Nanobody mutations against a spore coat protein U domain

How does a nanobody grip a surface made largely of loops, where oily side chains lie among polar groups? Covering the oily parts is generally favorable, but any polar group stripped of water needs a new partner. This is the problem posed by the target, a spore coat protein U domain-containing protein from Enterobacteriaceae.

Target sequence: MAIFTMLLSNKSISTTVQASFKISEHIFNGCQISQKKEIDFGNLSIAELVDKRPVAVGEIDVCCTPGVVIGVTLDGGKAASNNQRNMQTPDHKLLSYDIFFDPAYTLLWPPNLNHEYSEATSEPIAIPLYARLDTHNSIPKTGNYQDVINVTVKY

Starting nanobody (VHH): EVQLVESGGGLVQPGGSLTLSCAASGFDFSISSMAWYRQAPGKKRELVAGIYKDGTPGYADSVKGRFTISRDNAKNSVYLQMNSLRAEDTAVYYCAAVVWDLVLGQFSLYWGQGTLVTVSS

Predicted starting complex, target first:
């Protein structure tokens, strides 16, 4: 079992909401996980958050010993409640988000659900992370929202 | 026990229509995301259409405008209306669900057994 920690960082330059993910690279027994693309919602106005559900796509690459079937699990992050993922500001204001398996944002990838991938080859397995914000019809406070997701690879 | 049972597959001519059904049992359907995937011989399983718990649908680009997904929470069922079928739609179609598994106390992804759709030329 290999655990890979995602770290979030961003640059705050305005009164808008900033939200992003980062994943630290880790090498575990026969698997290498790297973050190819951050999940970064960027600077969003309150109107964008309320009027639409902004999306961002991240990607991790997983390269394991060829021939093994791997499973990938995402945790709930640092501020999950009742299996709802949340980003938070340093003063603990919350902004909910979901991660999905599909680019149409319909099949939820909830915390701690293992998703099996086909047998590993010498090529990395590209795993897109389809993230969508959800205000739950409330007006979020302005601030710098972040989360950290742990990625676990089982083989 | 979580069960997903597909039906409605068969042989159809190009340009024809089929309706697939997926009957679900053993979990709280009303809070679950549901999807249809398909797998043609020699290809990876791919998303066809999904429907979020609030009824919001989503479609793969290859089927937009031809296929319609719907759900009936009272019947614990998901449907895929397939119109204007083409030879490349030939595949085994699978119902999928993200379910809170009461036995395991965690979310799990479940698949049905599949139903074959053949579009003959």
């Amino acid at each position: 079992m290999a655990i890979f920690t995602m770290l979030l960082s961003n640059k705050s330059i305005s009164t808008t909401v900033q939200a992003s993910f980062k994943i630290s690279e880790h090498i575990f027994n026969g698997c290498q996980i790297s973050q190819k693309k951050e999940i970064d919602f960027g600077n969003l106005s309150i109107a964008e958050l309320v009027d639409k559900r902004p999306v961002a796509v991240g990607e991790i690459d997983v390269c394991c010993t060829p021939g093994v079937v791997i499973g990938v699990t995402l945790d709930g992050g640092k501020a999950a409640s009742n299996n709802q993922r949340n980003m938070q500001t340093p003063d603990h204001k919350l902004l909910s988000y979901d991660i999905f398996f599909d680019p149409a944002y319909t099949l939820l990838w909830p915390p701690n659900l293992n998703h099996e991938y086909s047998e590993a080859t010498s090529e990395p397995i590209a795993i897109p992370l389809y993230a969508r914000l959800d205000t739950h019809n409330s007006i979020p406070k302005t601030g710098n929202y972040q989360d950290v997701i742990n990625v676990t690879v089982k083989y | 026990e979580v069960q997903l049972v597909e039906s409605g597959g068969g042989l159809v001519q190009p340009g024809g229509s089929l309706t697939l059904s997926c009957a679900a049992s053993g979990f709280d359907f009303s809070i679950s995301s549901m999807a249809w995937y398909r797998q043609a011989p020699g290809k990876k399983r791919e998303l066809v259409a999904g429907i979020y718990k609030d009824g919001t649908p989503g479609y793969a680009d290859s089927v937009k405008g031809r296929f319609t997904i719907s759900r009936d929470n009272a019947k614990n069922s998901v449907y895929l209306q397939m119109n204007s079928l083409r030879a490349e739609d030939t595949a085994v179609y699978y119902c999928a669900a993200v379910v809170w598994d009461l036995v395991l106390g965690q979310f799990s992804l479940y698949w049905g057994q599949g139903t074959l759709v053949t579009v003959s030329s």

All structures and binding effects here come from computation rather than measurement. Residues are numbered sequentially along each chain, not by an antibody scheme. Each mutant is compared with the parent, the best design up to that point.

1. What does F107I do in the binder's CDR3? Result: the predicted effect is negative. In the parent, Phe107 lies against the target's Asn83, Pro110 and Leu113, whereas the mutant cannot be placed with confidence. A branched side chain probably covers this patch less well than a flat ring, and Phe107 stays.

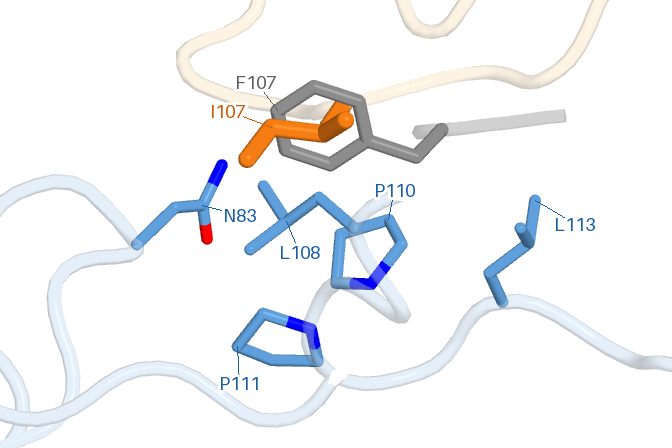
F107I, with the old side chain in gray, the new one in orange, and target residues including Asn83, Pro110 and Leu113 in blue. Dashes in these pictures mark polar contacts in a single prediction; the discussion ignores those that don't recur across predictions.

2. How does S33N in CDR1 fare? Result: it has a negative predicted effect. The binder's Ser33 hydrogen-bonds to the backbone of target Thr106 and rests on target Leu107. The mutant has no reliable pose, but asparagine may be too long for such a close approach. Serine is retained.

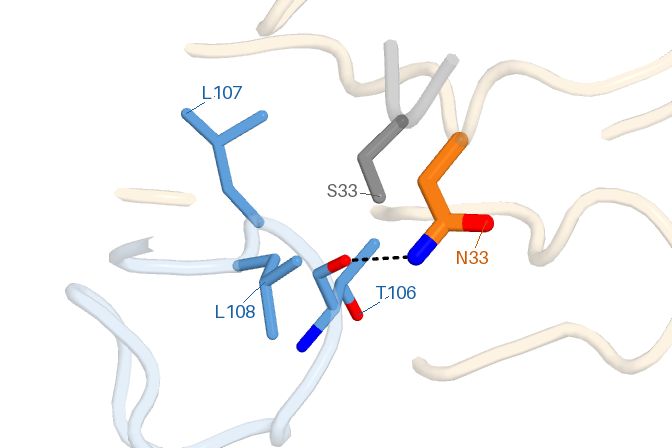
S33N beside target Thr106, Leu107 and Leu108.

3. What follows from T56S, which removes a methyl group in CDR2? Result: the predicted effect is positive. Threonine and serine both merely graze the target's Arg53 and Thr106, so the contacts do not explain the gain. This mutant becomes the parent.

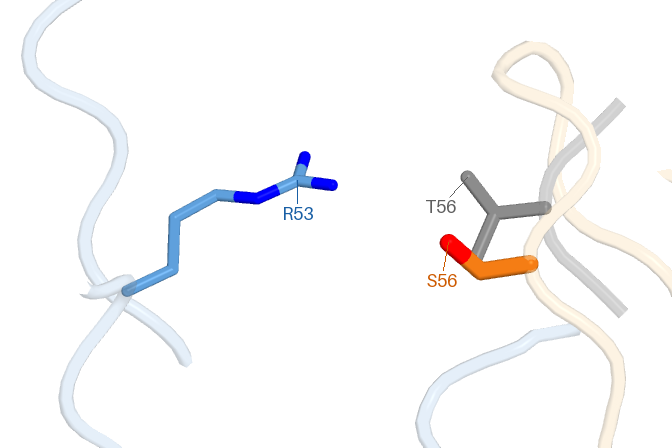
T56S beside target Arg53.

4. What about V98N in CDR3? Result: the predicted effect is strongly negative. The binder's Val98 sits against target Leu107 and Pro110, and no dependable pose emerges with asparagine. These nonpolar side chains would offer a buried amide no hydrogen bond, a likely reason for the loss. Valine stays.

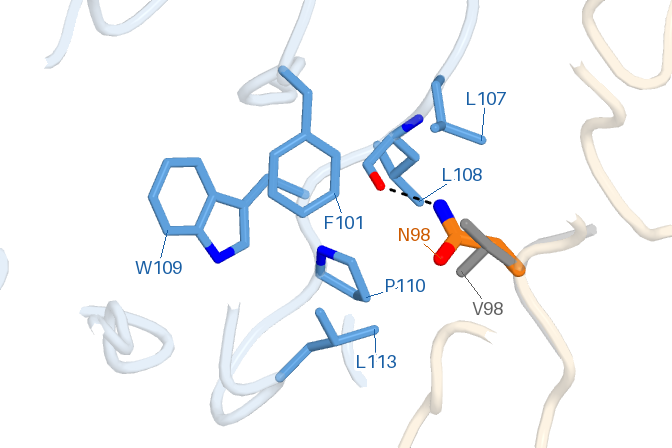
V98N among target residues including Leu107, Trp109 and Pro110.

5. How do G50A in CDR2 and S108G in CDR3 act together? Result: their predicted effect is positive. The binder's Gly50 only brushes target Thr106, while Ala50 presses against both Thr106 and Leu107. Binder position 108 hardly meets target Leu113 before or after. Elsewhere, binder Ser33 gains a hydrogen bond to the backbone of target Leu108, and framework Leu47 loses contact with target Asp102. The new methyl may fill a small gap, but neither mutation is tested alone. Both are carried forward.

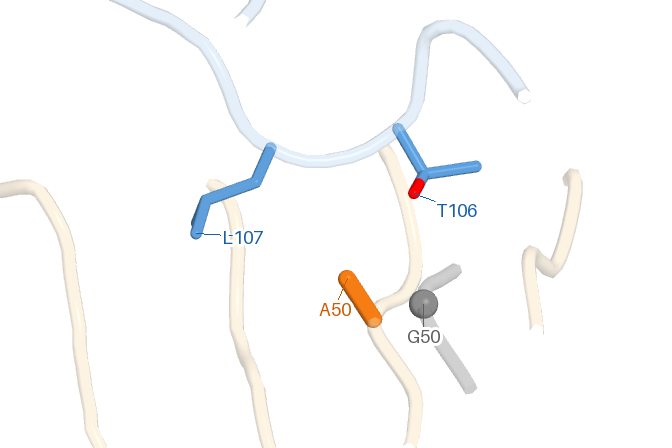
G50A beside target Thr106 and Leu107.

6. What happens with Y52N in CDR2? Result: a large negative effect is predicted. In the current parent, Tyr52 hydrogen-bonds to the target's Asp98 and lies against its Phe100 and Thr106. The mutant's placement is uncertain, but asparagine probably lacks the reach and surface to do both jobs. Tyrosine is kept.

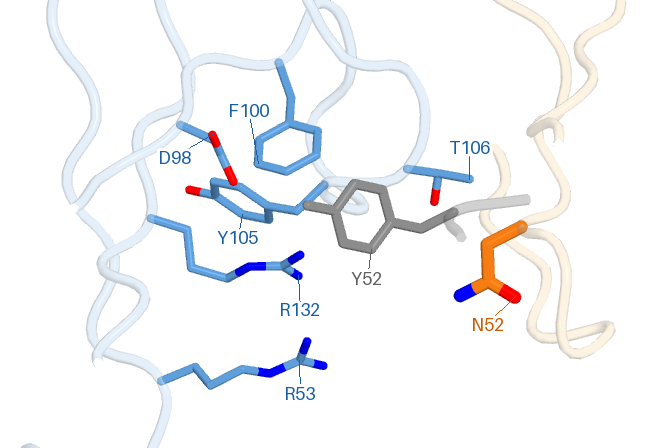
Y52N with target residues including Asp98, Phe100 and Thr106.

7. What does F107W bring to CDR3? Result: the effect is predicted to be positive. The parent's Phe107 contacts target Asn83, Pro110, Pro111 and Leu113. Tryptophan keeps Asn83 and Pro110, gives up Pro111 and Leu113, and reaches Leu108. Its broader ring may fit this part of the loop more snugly. Trp107 joins the parent.

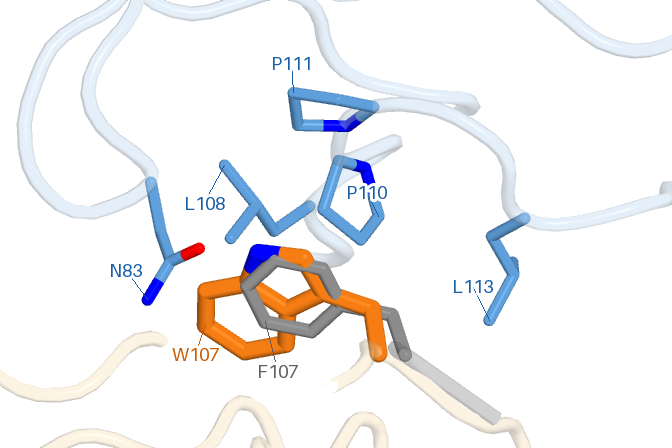
F107W with target Asn83, Leu108, Pro110, Pro111 and Leu113.

8. How does Y52I in CDR2 compare? Result: its predicted effect is strongly negative, and the parent stands. No trustworthy pose is found. Isoleucine is hydrophobic, but it has no hydroxyl for target Asp98 and no ring to lay against Phe100 and Thr106, which suggests that oiliness alone is not enough here.

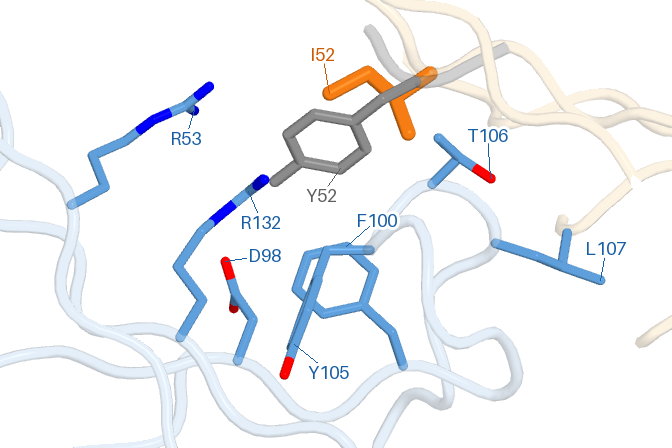
Y52I with target residues including Asp98, Phe100 and Thr106.

9. What comes of pairing G58H in CDR2 with W107Y in CDR3? Result: the pair has a large negative predicted effect and is dropped. The parent's Gly58 skims target Ala104 and Thr106, and its Trp107 covers target Asn83, Leu108 and Pro110. Histidine may crowd the loop, or tyrosine may fit the patch poorly. With both changed and no secure pose, the cause remains open.

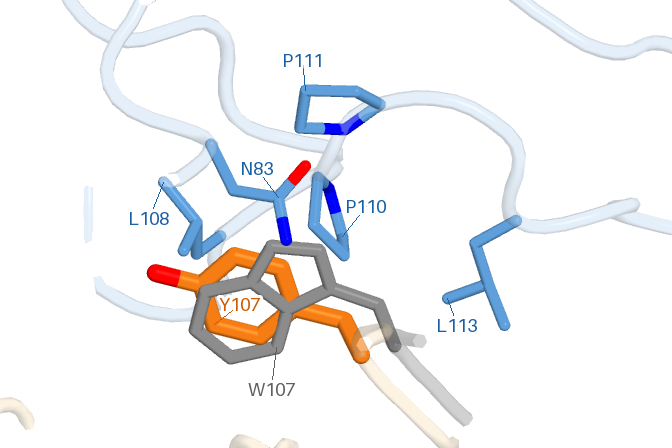
W107Y with target residues including Asn83, Leu108 and Pro110.

10. What if S33M in CDR1 accompanies V98L in CDR3? Result: the predicted effect is strongly negative. The binder's Ser33 and Val98 both touch target Leu107, so larger side chains could crowd it. Methionine also lacks the hydroxyl that likely bonds to the backbone of target Thr106 and Leu108. The mutant's pose is unresolved, and neither mutation can be singled out. Neither is kept.

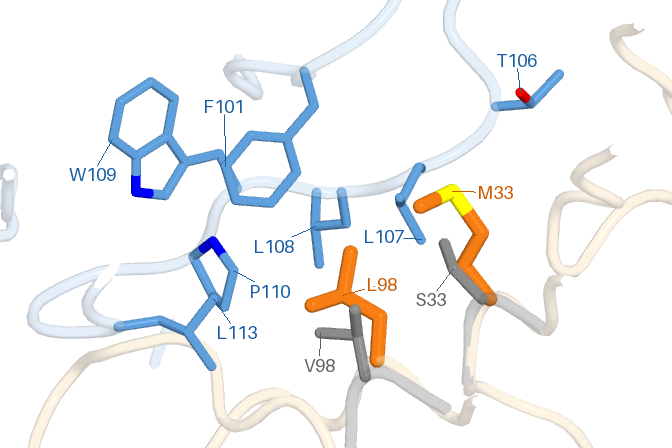
V98L and S33M laid onto the parent's pose, with target residues including Thr106, Leu107, Leu108 and Pro110.

11. Where does W107Q in CDR3 lead? Result: to a large negative predicted effect. The mutant cannot be positioned reliably. Flexible, polar glutamine is presumably a poor substitute for the broad face that tryptophan presents to target Asn83, Leu108 and Pro110. The parent keeps Trp107.

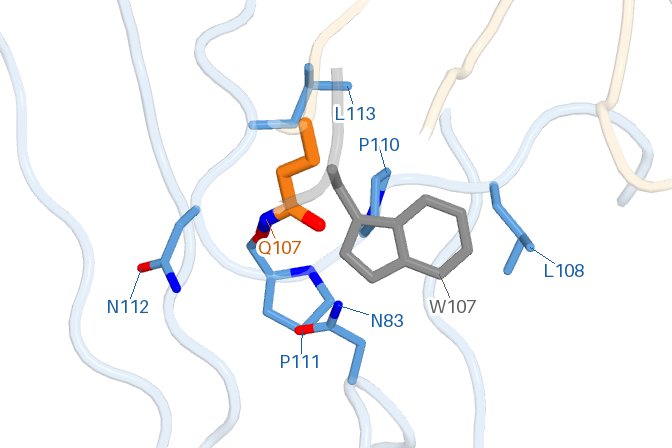
W107Q with target residues including Asn83, Leu108 and Pro110.

12. How do A50I in CDR2 and W107V in CDR3 fare as a pair? Result: their effect is predicted to be strongly negative. Isoleucine adds bulk where the binder's Ala50 already meets target Thr106, while valine removes the ring that covers target Asn83, Leu108 and Pro110. Either could be responsible, and there is no convincing pose to consult. Both are discarded.

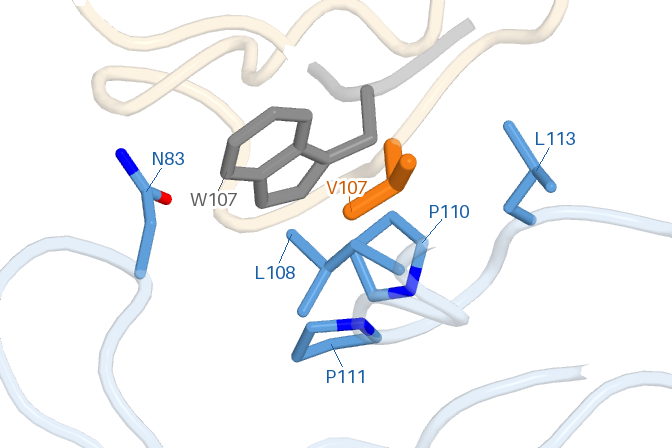
W107V laid onto the parent's pose, with target residues including Asn83, Leu108 and Pro110.

13. What does Y52G do in CDR2? Result: the predicted effect is strongly negative. Glycine loses the hydrogen bond to target Asp98 and the contact with Phe100, and scarcely reaches Thr106. Binder Leu47 regains target Asp102, but binder Ser33 and Trp107 both lose their hold on target Leu108. Tyr52 thus seems to help seat the other binder loops, and it stays.

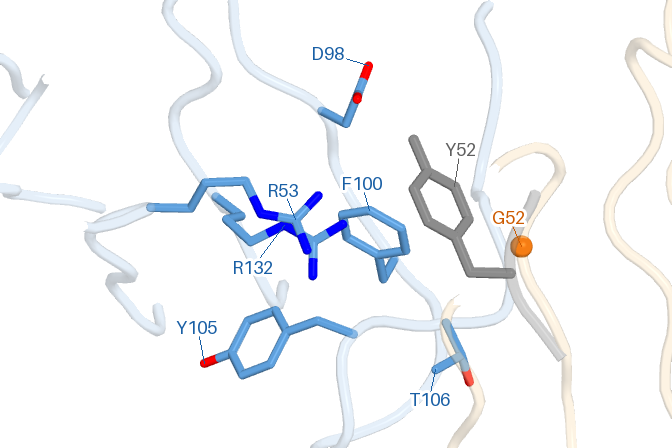
Y52G with target residues including Asp98, Phe100 and Thr106.

14. What about A50W in CDR2 with V98M in CDR3? Result: a large negative effect is predicted, leaving the parent unchanged. The binder's compact Ala50 meets target Thr106, and its Val98 meets target Leu107 and Pro110. Larger replacements may hold the surfaces apart, though the mutant's pose is uncertain and the two effects cannot be separated.

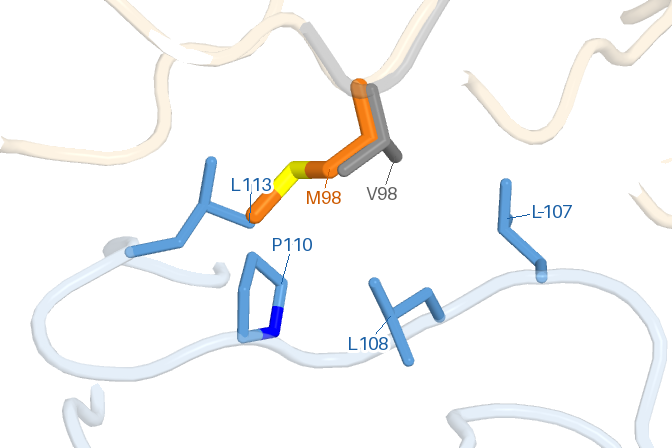
V98M laid onto the parent's pose, with target Leu107, Leu108, Pro110 and Leu113.

15. How does I51L, a swap of isomers in CDR2, turn out? Result: the predicted effect is strongly negative. The binder's Ile51 only grazes target Thr106, and the mutant yields no reliable pose, so contacts do not explain the loss. Isoleucine may support the shape of CDR2, and it is retained.

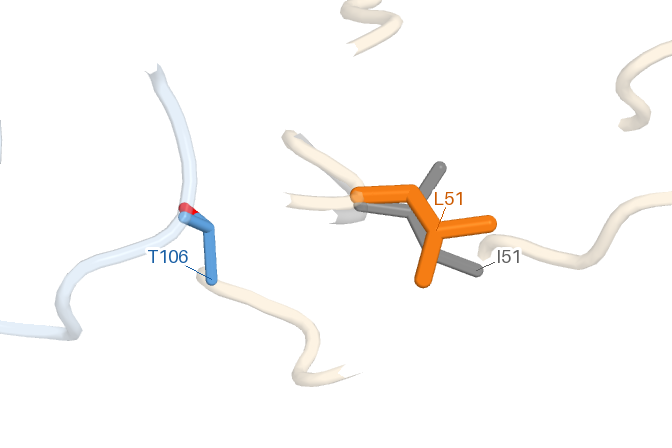
I51L beside target Thr106.

16. What follows from P57A in CDR2? Result: the predicted effect is about neutral. Proline and alanine both make only glancing contact with target Ala104 and Thr106. Binder Val98 picks up a contact with target Leu113 without evident benefit, and the parent keeps Pro57.

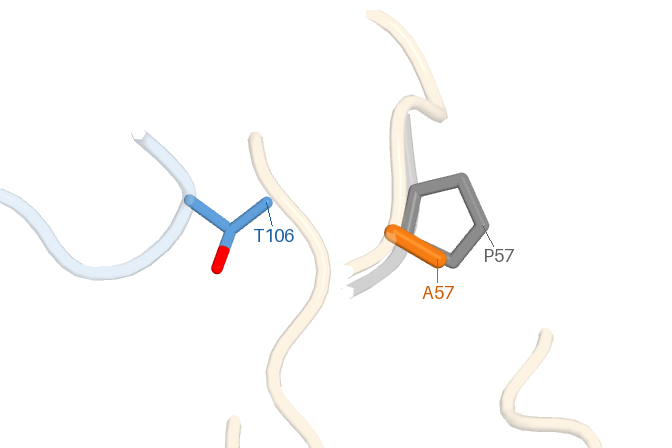
P57A beside target Thr106.

The best design overall is mutant 7, which carries G50A, T56S, F107W and S108G. Their combined predicted effect relative to the start is strongly positive, and the interface is modelled with moderate confidence.

Final nanobody: EVQLVESGGGLVQPGGSLTLSCAASGFDFSISSMAWYRQAPGKKRELVAAIYKDGSPGYADSVKGRFTISRDNAKNSVYLQMNSLRAEDTAVYYCAAVVWDLVLGQWGLYWGQGTLVTVSS

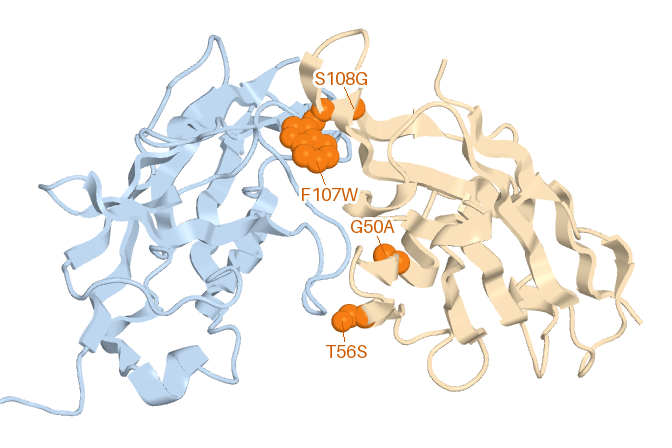
The whole final complex, with the target in pale blue, the binder in pale orange, and the side chains that differ from the start as orange spheres.

What, then, does this target want from a binder? The predictions favor compact side chains around the target's Thr106 and Leu107, flanked by aromatic rings. In the middle, binder Ser33 hydrogen-bonds to the loop's backbone, Ala50 rests on target Thr106, and nonpolar Val98 meets target Leu107 and Pro110. On one flank, binder Tyr52 offers a hydroxyl to target Asp98 and a ring to Phe100. On the other, binder position 107 does best with tryptophan, followed by phenylalanine, against target Asn83 and Pro110. The binder's Tyr37, Trp100 and Leu109 add packing, and its Asp54 forms a salt bridge with target Arg53, though no mutant tests these positions.

The predictions also favor Ile51 and Ser56 in the binder, for reasons the contacts leave unclear. They argue against removing the ring at 52 or 107 and against asparagine at 33 or 98. Extra bulk at 50 or 98 looks risky too, but that evidence comes only from paired mutations.